Scientist: Which surface of the target does this minibinder cover?

Colleague: It covers a strand and the neighbouring helices near the C-terminus of phosphohistidine phosphatase SixA from Acidobacteriota, where hydrophobic side chains lie among charged ones.

Scientist: Here is the target sequence: MATELQLLLVRHAIAEERGAAWPDDEQRPLSHDGARKWKRAARGLARVVPVVDHLLTSPLTRTFQTAEILAKALSPSPKVQLLDALRPATRPGALVTALRARSPKGTVALVGHEPMLSELAALLLHLQGPLEFRKGAAMLLITSGFGTRGPARLEWFLTPRVLREVAGKD

And here is the 70-residue starting binder: MSRRERAEQRKFERFMPIIKALARTGRGDEVIIRVLTRELVEALREKAREKGLEVRMEFEDGILVVTNRR

The predicted pose of the binder on its target:
Amino acid sequence: MATELQLLLVRHAIAEERGAAWPDDEQRPLSHDGARKWKRAARGLARVVPVVDHLLTSPLTRTFQTAEILAKALSPSPKVQLLDALRPATRPGALVTALRARSPKGTVALVGHEPMLSELAALLLHLQGPLEFRKGAAMLLITSGFGTRGPARLEWFLTPRVLREVAGKD
Amino acid sequence: MSRRERAEQRKFERFMPIIKALARTGRGDEVIIRVLTRELVEALREKAREKGLEVRMEFEDGILVVTNRR
Repeated sequence: MATELQLLLVRHAIAEERGAAWPDDEQRPLSHDGARKWKRAARGLARVVPVVDHLLTSPLTRTFQTAEILAKALSPSPKVQLLDALRPATRPGALVTALRARSPKGTVALVGHEPMLSELAALLLHLQGPLEFRKGAAMLLITSGFGTRGPARLEWFLTPRVLREVAGKD
Repeated sequence: MSRRERAEQRKFERFMPIIKALARTGRGDEVIIRVLTRELVEALREKAREKGLEVRMEFEDGILVVTNRR
């Protein structure tokens, strides 16, 4: 029987506004306020997911920075690894193929983008419509077949505001 | 405690802080959590009422949607 995998889906935190300052959108970073809020939310996330075995991120600056901040909040701190299949234009099925090829175990965090994360979740959960992620939101799924042997189980879906409150006061 | 009771206690301990955190956010914020038994849902409801948390809990098909009503 296939081993169950925990998938932690994270949408990158609030980035700088689009505009002339960022002609290459892939280099557009987290805003200062976005990074500050995400540092707090990541502490809250660490309380509800104490161990992350693999932390995979889209290579874009905003997702990479989101993953780095999350890694620092976790103990033990996982290595941040790039996965091109998490890029915004990737179809959810191609991401699943890439994940199956790596044969990961335990808890795998995926830091990515909308609408791909909502589409992936709908695929895995067998939903008719997507559950939209806010920037910095996190969803925990349990799967053994990536949706092909029945739907994954949704364990929880939390907003960044709730995550900041879980972390408690500074 | 039985195996089932221990599993439910662990879920209660995990989810109650999340519900408390939600109660501190803004009206209309929500969390979605998986709760497998009505007994756990009722325990969460009772504790939330005891603590004065202004939340709504809607349970269907093992999914609990908790909404801030403050």

How do they meet?

Colleague: The binder's first strand pairs with the target's backbone at Glu155 and Phe157, while its first helix rests against target Val48, Leu158, Val162, Glu165 and Val166. All structures and binding effects here are computed estimates, with no experimental test behind them.

Scientist: What happens with Ile33Trp in the binder's first strand and Ile63Met in its third?

Colleague: The pair is predicted to be strongly deleterious. Ile33 lies against target Trp156 and Ile63 grazes target Leu154, but the mutant cannot be placed reliably on the target. Tryptophan may be too bulky, though the two effects cannot be separated. The starting sequence remains the working design.

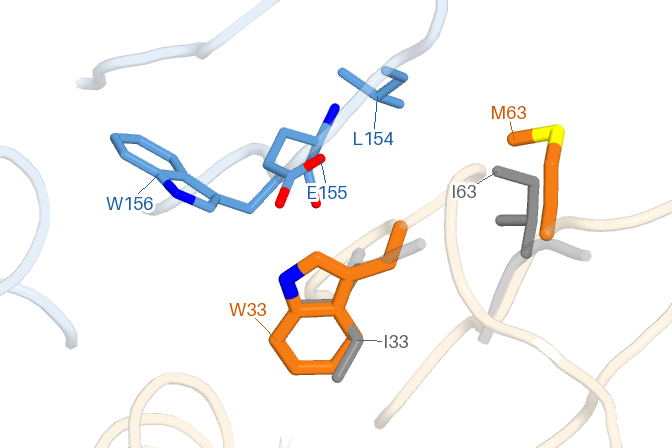
Ile33Trp and Ile63Met, with old side chains in gray, new ones in orange, and target Leu154, Glu155 and Trp156 in blue. Throughout, dashed lines are the polar contacts of just the one model drawn; a bond that most other predictions lack is treated as absent in the text.

Scientist: And Val35Asn, in the loop after the first strand?

Colleague: The modelled interface deteriorates sharply, and valine stays. Val35 has no consistent target partner, yet the asparagine candidate has no dependable binding arrangement. The contacts do not explain the loss.

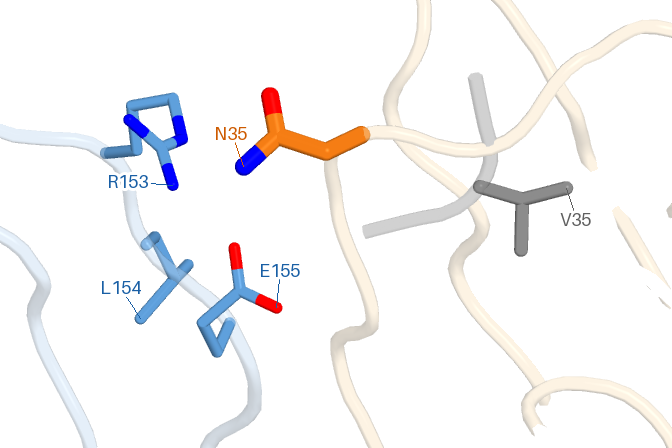
Val35Asn laid onto the earlier design's pose, beside target Arg153, Leu154 and Glu155.

Scientist: What about Gly26Lys, in the loop following the first helix?

Colleague: The predicted effect is positive, so Lys26 enters the working design. Glycine hardly reaches target Arg161, whereas lysine lies against it. Binder Arg24 also gains a salt bridge to target Glu165 and a hydrogen bond to its backbone. These additions plausibly outweigh bringing two positive charges together.

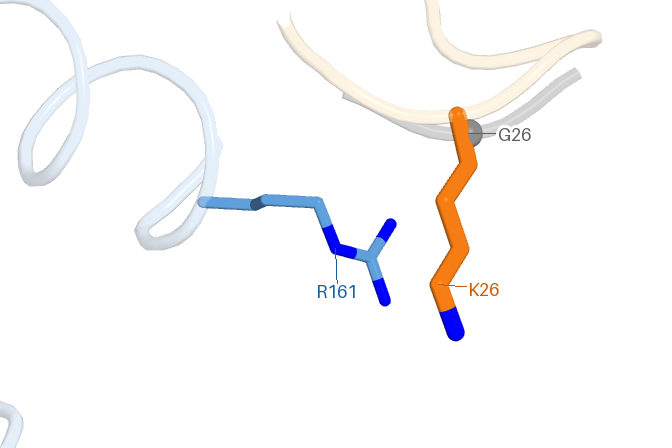
Gly26Lys beside target Arg161.

Scientist: How does Arg34Glu, a charge reversal in the first strand, fare?

Colleague: This candidate is predicted to bind more weakly and is set aside. Arginine forms a salt bridge with target Glu155 but sits near the positive target Arg153. Glutamate keeps the backbone pairing and bridges to Arg153, but now faces the negative Glu155. Either charge apparently meets both attraction and repulsion here.

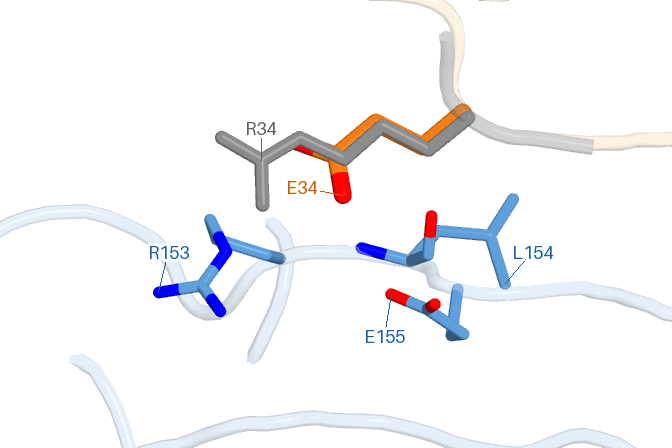
Arg34Glu with target Arg153, Leu154 and Glu155.

Scientist: Suppose Arg24Leu, in the first helix, comes with Arg34Leu?

Colleague: The predicted effect is negative, so neither is kept. Leu24 loses the polar bonds to target Glu165, and Leu34 loses the salt bridge and backbone pairing with target Glu155. The binder shifts, its Arg27 replacing its Lys26 against target Arg161. Either mutation could be responsible.

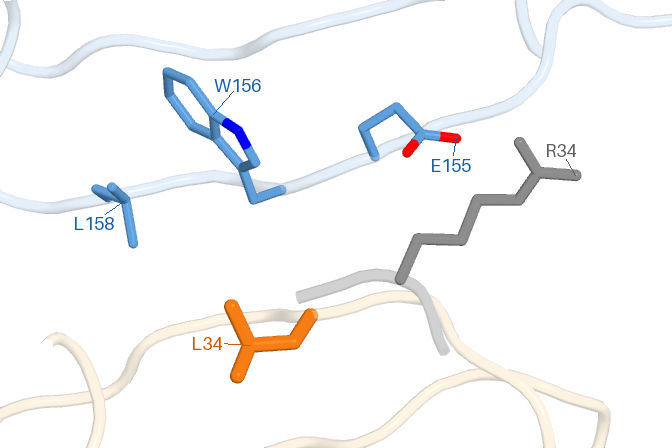
Arg34Leu with target Glu155, Trp156 and Leu158, the old binder laid onto the new pose.

Scientist: What does Pro17Leu do in the first helix?

Colleague: The modelled interface improves, and Leu17 is carried forward. Proline makes no lasting contact, while leucine reaches target Arg47 and Val166, and binder Arg14 settles against target Val48. The added nonpolar contact probably helps, as may replacing proline, which cannot donate a helical hydrogen bond.

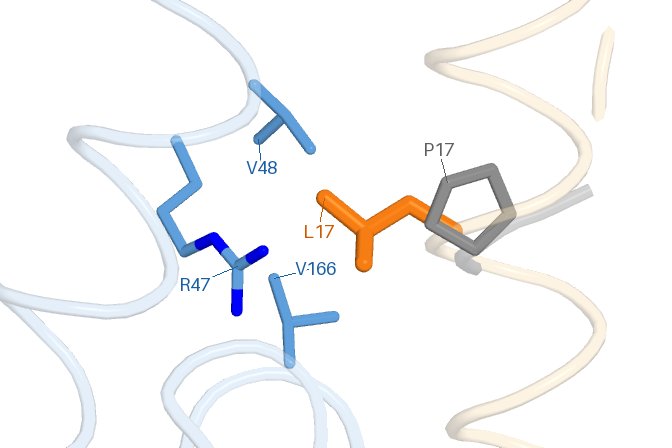
Pro17Leu with target Arg47, Val48 and Val166.

Scientist: And Ile32Thr, in the first strand?

Colleague: It is predicted to be deleterious, so isoleucine stays. Ile32 presses against target Leu154 and pairs with the backbone of target Phe157, while threonine only skims that strand. A smaller, more polar side chain seems less able to hold the backbones together.

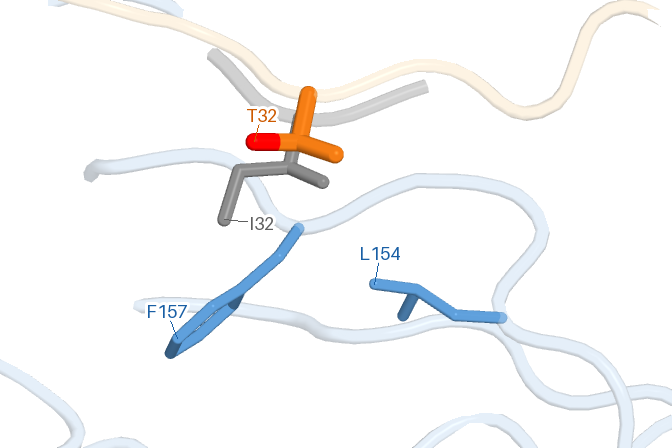
Ile32Thr with target Leu154 and Phe157.

Scientist: What comes of Lys11Tyr, in the first helix?

Colleague: It is predicted to be neutral, and the working design keeps lysine. The salt bridge to target Glu155 gives way to a glancing contact, which suggests that this charge pair contributes little.

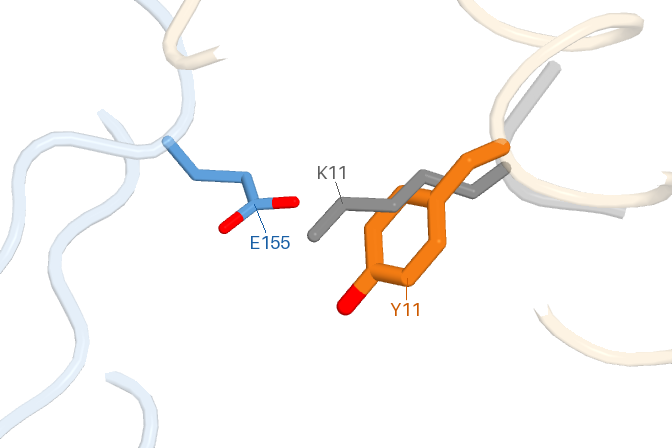
Lys11Tyr beside target Glu155.

Scientist: How about Arg14Ala, one turn along?

Colleague: Predicted binding is weaker, so arginine remains. Both residues touch target Val48, but with alanine, binder Leu17 loses contact with target Val166. A longer side chain may help seat this stretch of helix.

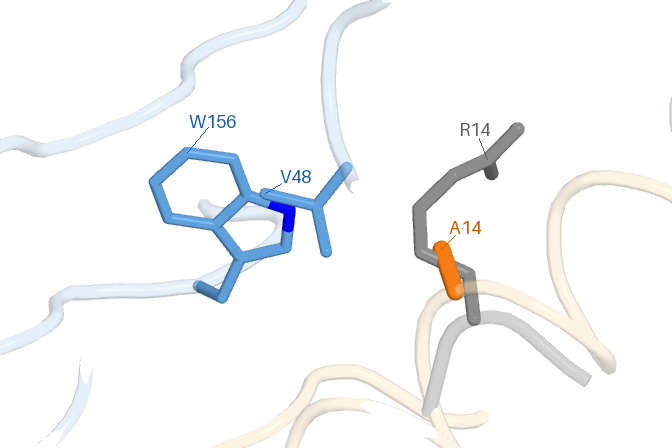
Arg14Ala with target Val48 and Trp156.

Scientist: What if Arg24Val in the helix accompanies Val31Gly in the first strand?

Colleague: The predicted effect is strongly negative, and both are dropped. Val24 still touches target Glu165 but cannot form the salt bridge. Gly31 gives up valine's packing against target Leu158 and Val162, and nearby contacts rearrange. Stripping that hydrophobic patch could be costly, but this candidate does not isolate the cause.

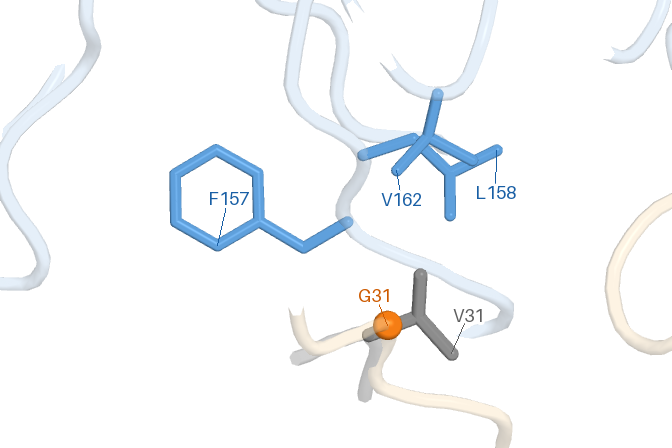
Val31Gly with target Phe157, Leu158 and Val162.

Scientist: What is the outcome of Arg34Gly?

Colleague: The candidate is predicted to bind much more tightly and becomes the working design. Arginine lies across target Arg153, Leu154 and Glu155, with its charge close to Arg153. Glycine keeps the backbone hydrogen bond to Glu155 and adds one to Leu154. Having no side chain probably lets the strands fit more closely, without the repulsion that either arginine or glutamate meets.

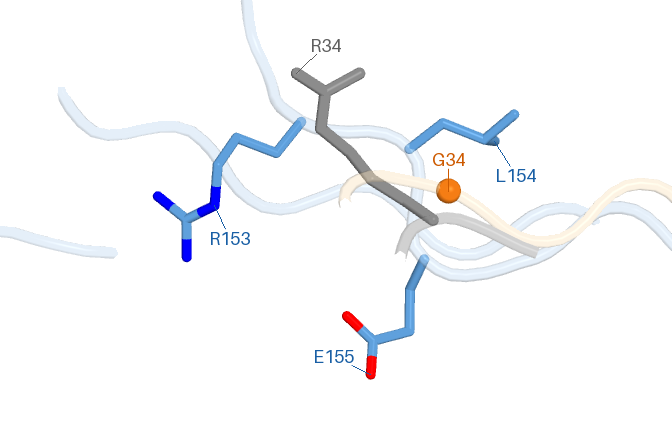
Arg34Gly with target Arg153, Leu154 and Glu155.

Scientist: And Ala21Ile, in the first helix?

Colleague: The modelled interface deteriorates greatly, so alanine stays. Both residues contact target Glu165 and Val166, but with isoleucine, binder Leu17 loses target Arg47 and Val166, and binder Ile18 loses target Val48. The branched side chain likely props the helix away from the surface.

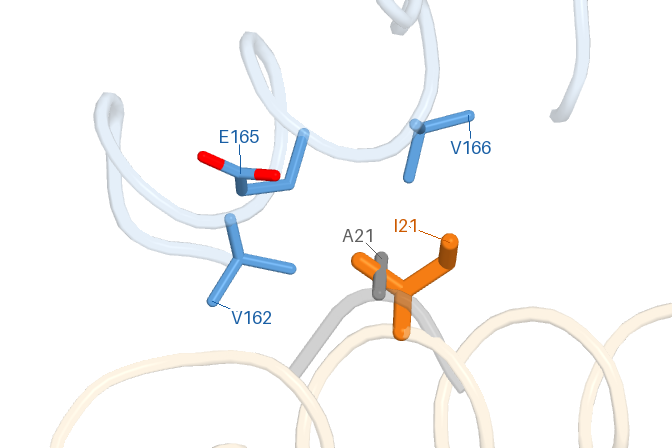
Ala21Ile with target Val162, Glu165 and Val166.

Scientist: What does Val31Tyr do in the strand?

Colleague: It is predicted to be highly deleterious and is not adopted. Tyrosine meets target Thr159 instead of Leu158 and Val162. Binder Asp29 and Glu30 make new bonds to target Arg134, while binder Thr25 leaves target Val162 and Glu165. The ring seems too large for the space that valine fills.

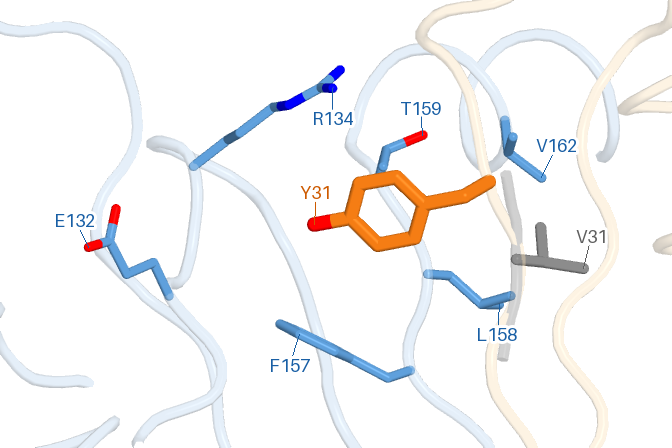
Val31Tyr with target Arg134, Leu158, Thr159 and Val162 among the residues drawn.

Scientist: How do Ile33Leu and Val35Asn fare together, at the strand's end?

Colleague: The pair is predicted to be beneficial, and both join the working design. Leu33, like isoleucine in this setting, only brushes target Glu155 and Trp156. Val35 by now contacts target Arg153 and pairs with the backbone of target Leu154. Asparagine preserves both interactions and adds hydrogen bonds to Arg153 and Glu155.

Scientist: Why does that differ from Val35Asn in the starting binder?

Colleague: Perhaps Gly34 brings the loop close enough for the amide to find partners. But other positions differ too, and Leu33 arrives at the same time, so asparagine cannot take sole credit.

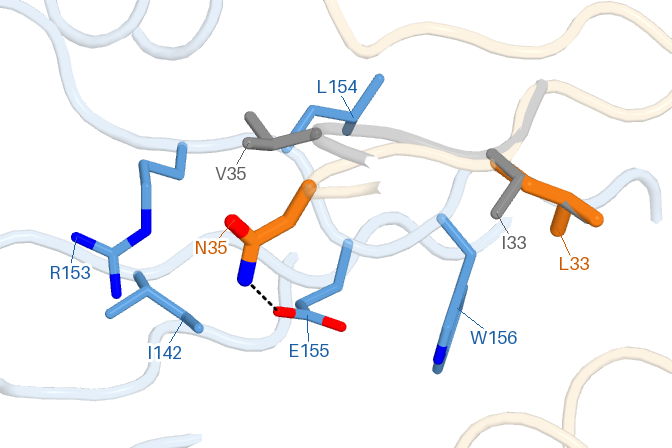
Val35Asn and Ile33Leu with target Ile142, Arg153, Leu154, Glu155 and Trp156.

Scientist: What about Ile32Trp with Gly34Glu, in the same strand?

Colleague: Much weaker binding is predicted, so neither is retained. Trp32 keeps target Leu154 but loses isoleucine's contacts with target Leu131 and Phe157, including the backbone bond. Glu34 still pairs with target Glu155 and now touches Leu154, while binder Asn35 loses its backbone pairing. Crowding is a plausible cause, from either mutation or both.

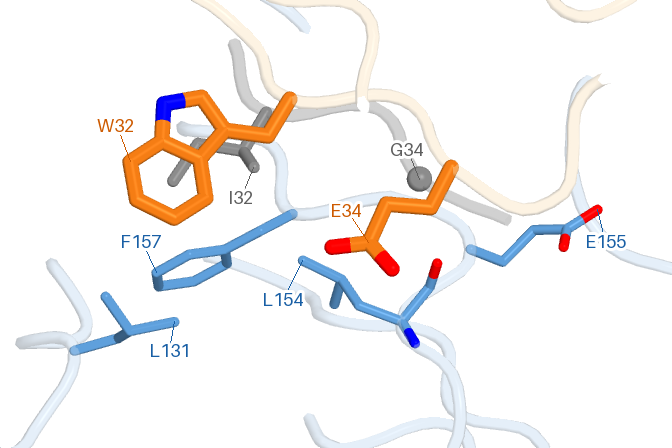
Ile32Trp and Gly34Glu with target Leu131, Leu154, Glu155 and Phe157.

Scientist: And Lys11Arg, back in the helix?

Colleague: The predicted effect is negligible, and lysine stays. Arginine makes the same salt bridge with target Glu155, while binder Asn35 loses its hydrogen bond to that residue at no evident cost.

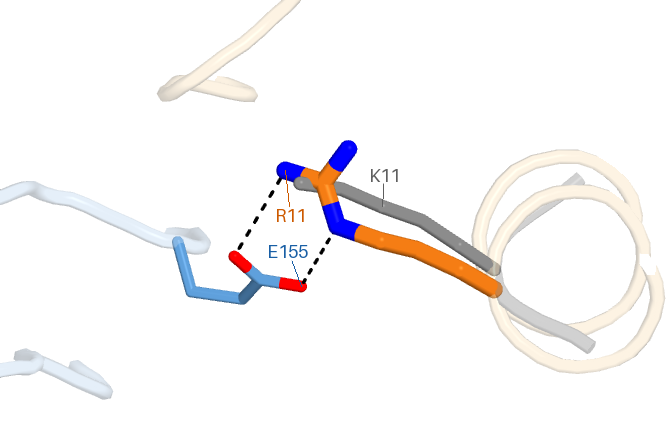
Lys11Arg beside target Glu155.

Scientist: What happens with Gly34Arg, which restores the starting residue?

Colleague: The modelled interface deteriorates severely, so glycine remains. Arginine retains the backbone bond to target Glu155 and leans on target Leu154, but binder Ile32 loses both its contact with Leu154 and its pairing with target Phe157. Binder Leu17 also leaves target Val166. This supports the idea that a side chain here disturbs the fit of the strands.

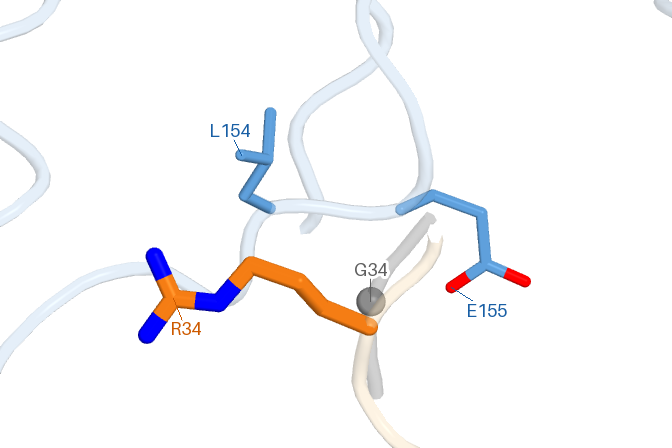
Gly34Arg with target Leu154 and Glu155.

Scientist: How does Arg14Met fare in the helix?

Colleague: It is predicted to be neutral, leaving the working design unchanged. Methionine rests against target Val48 as arginine does. Given the loss with alanine, length appears to matter more than charge here.

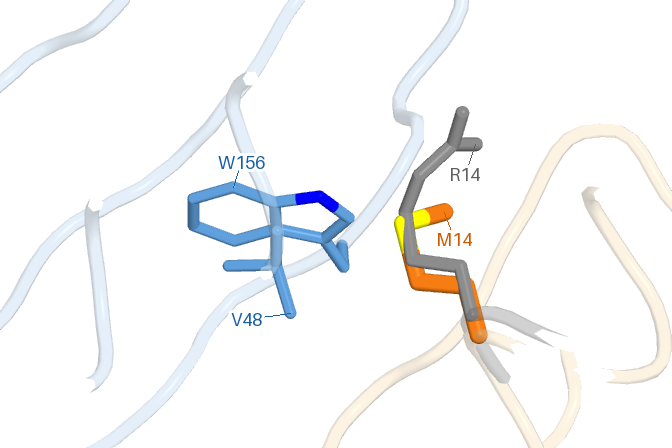
Arg14Met with target Val48 and Trp156.

Scientist: Which design comes out best overall?

Colleague: The one carrying Pro17Leu, Gly26Lys, Ile33Leu, Arg34Gly and Val35Asn. It is predicted to bind much more tightly than the start, with a confidently modelled interface. Its sequence is: MSRRERAEQRKFERFMLIIKALARTKRGDEVILGNLTRELVEALREKAREKGLEVRMEFEDGILVVTNRR

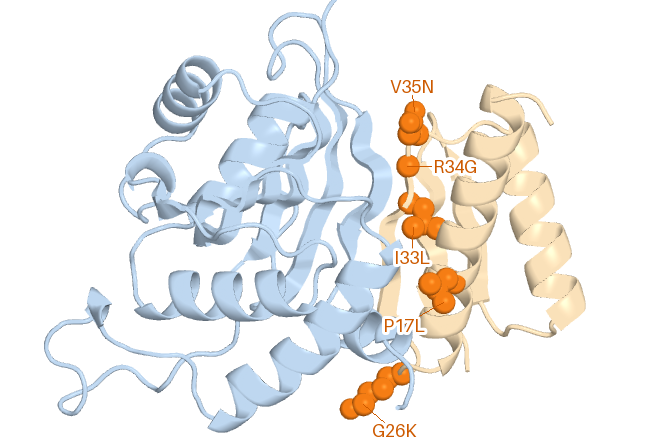
The whole final complex, with the target in pale blue, the binder in pale orange and side chains that differ from the start as orange spheres.

Scientist: So what does this target want from a binder?

Colleague: The predictions favor close backbone pairing with target Leu154, Glu155 and Phe157, with glycine at binder position 34. Beside it they favor medium-sized hydrophobic side chains: Val31 against target Leu158 and Val162, and Ile32 against target Leu131, Leu154 and Phe157. Asn35 can bond to target Arg153 and Glu155, though it is favored only in a design that also has Leu33 and Gly34.

On the binder's helix, they favor a long side chain at 14, leucine at 17 and a small alanine at 21, which together with Ile18 cover target Val48 and Val166. At the helix's end, Arg24 pairs with target Glu165 and Lys26 lies along target Arg161. Position 11 accepts lysine, arginine or tyrosine. The things to avoid are extra bulk at 21 or 31, proline at 17, alanine at 14, threonine at 32 and either charge at 34. Tryptophan at 32 or 33 and glycine at 31 also look unfavorable, though each appears only alongside another mutation.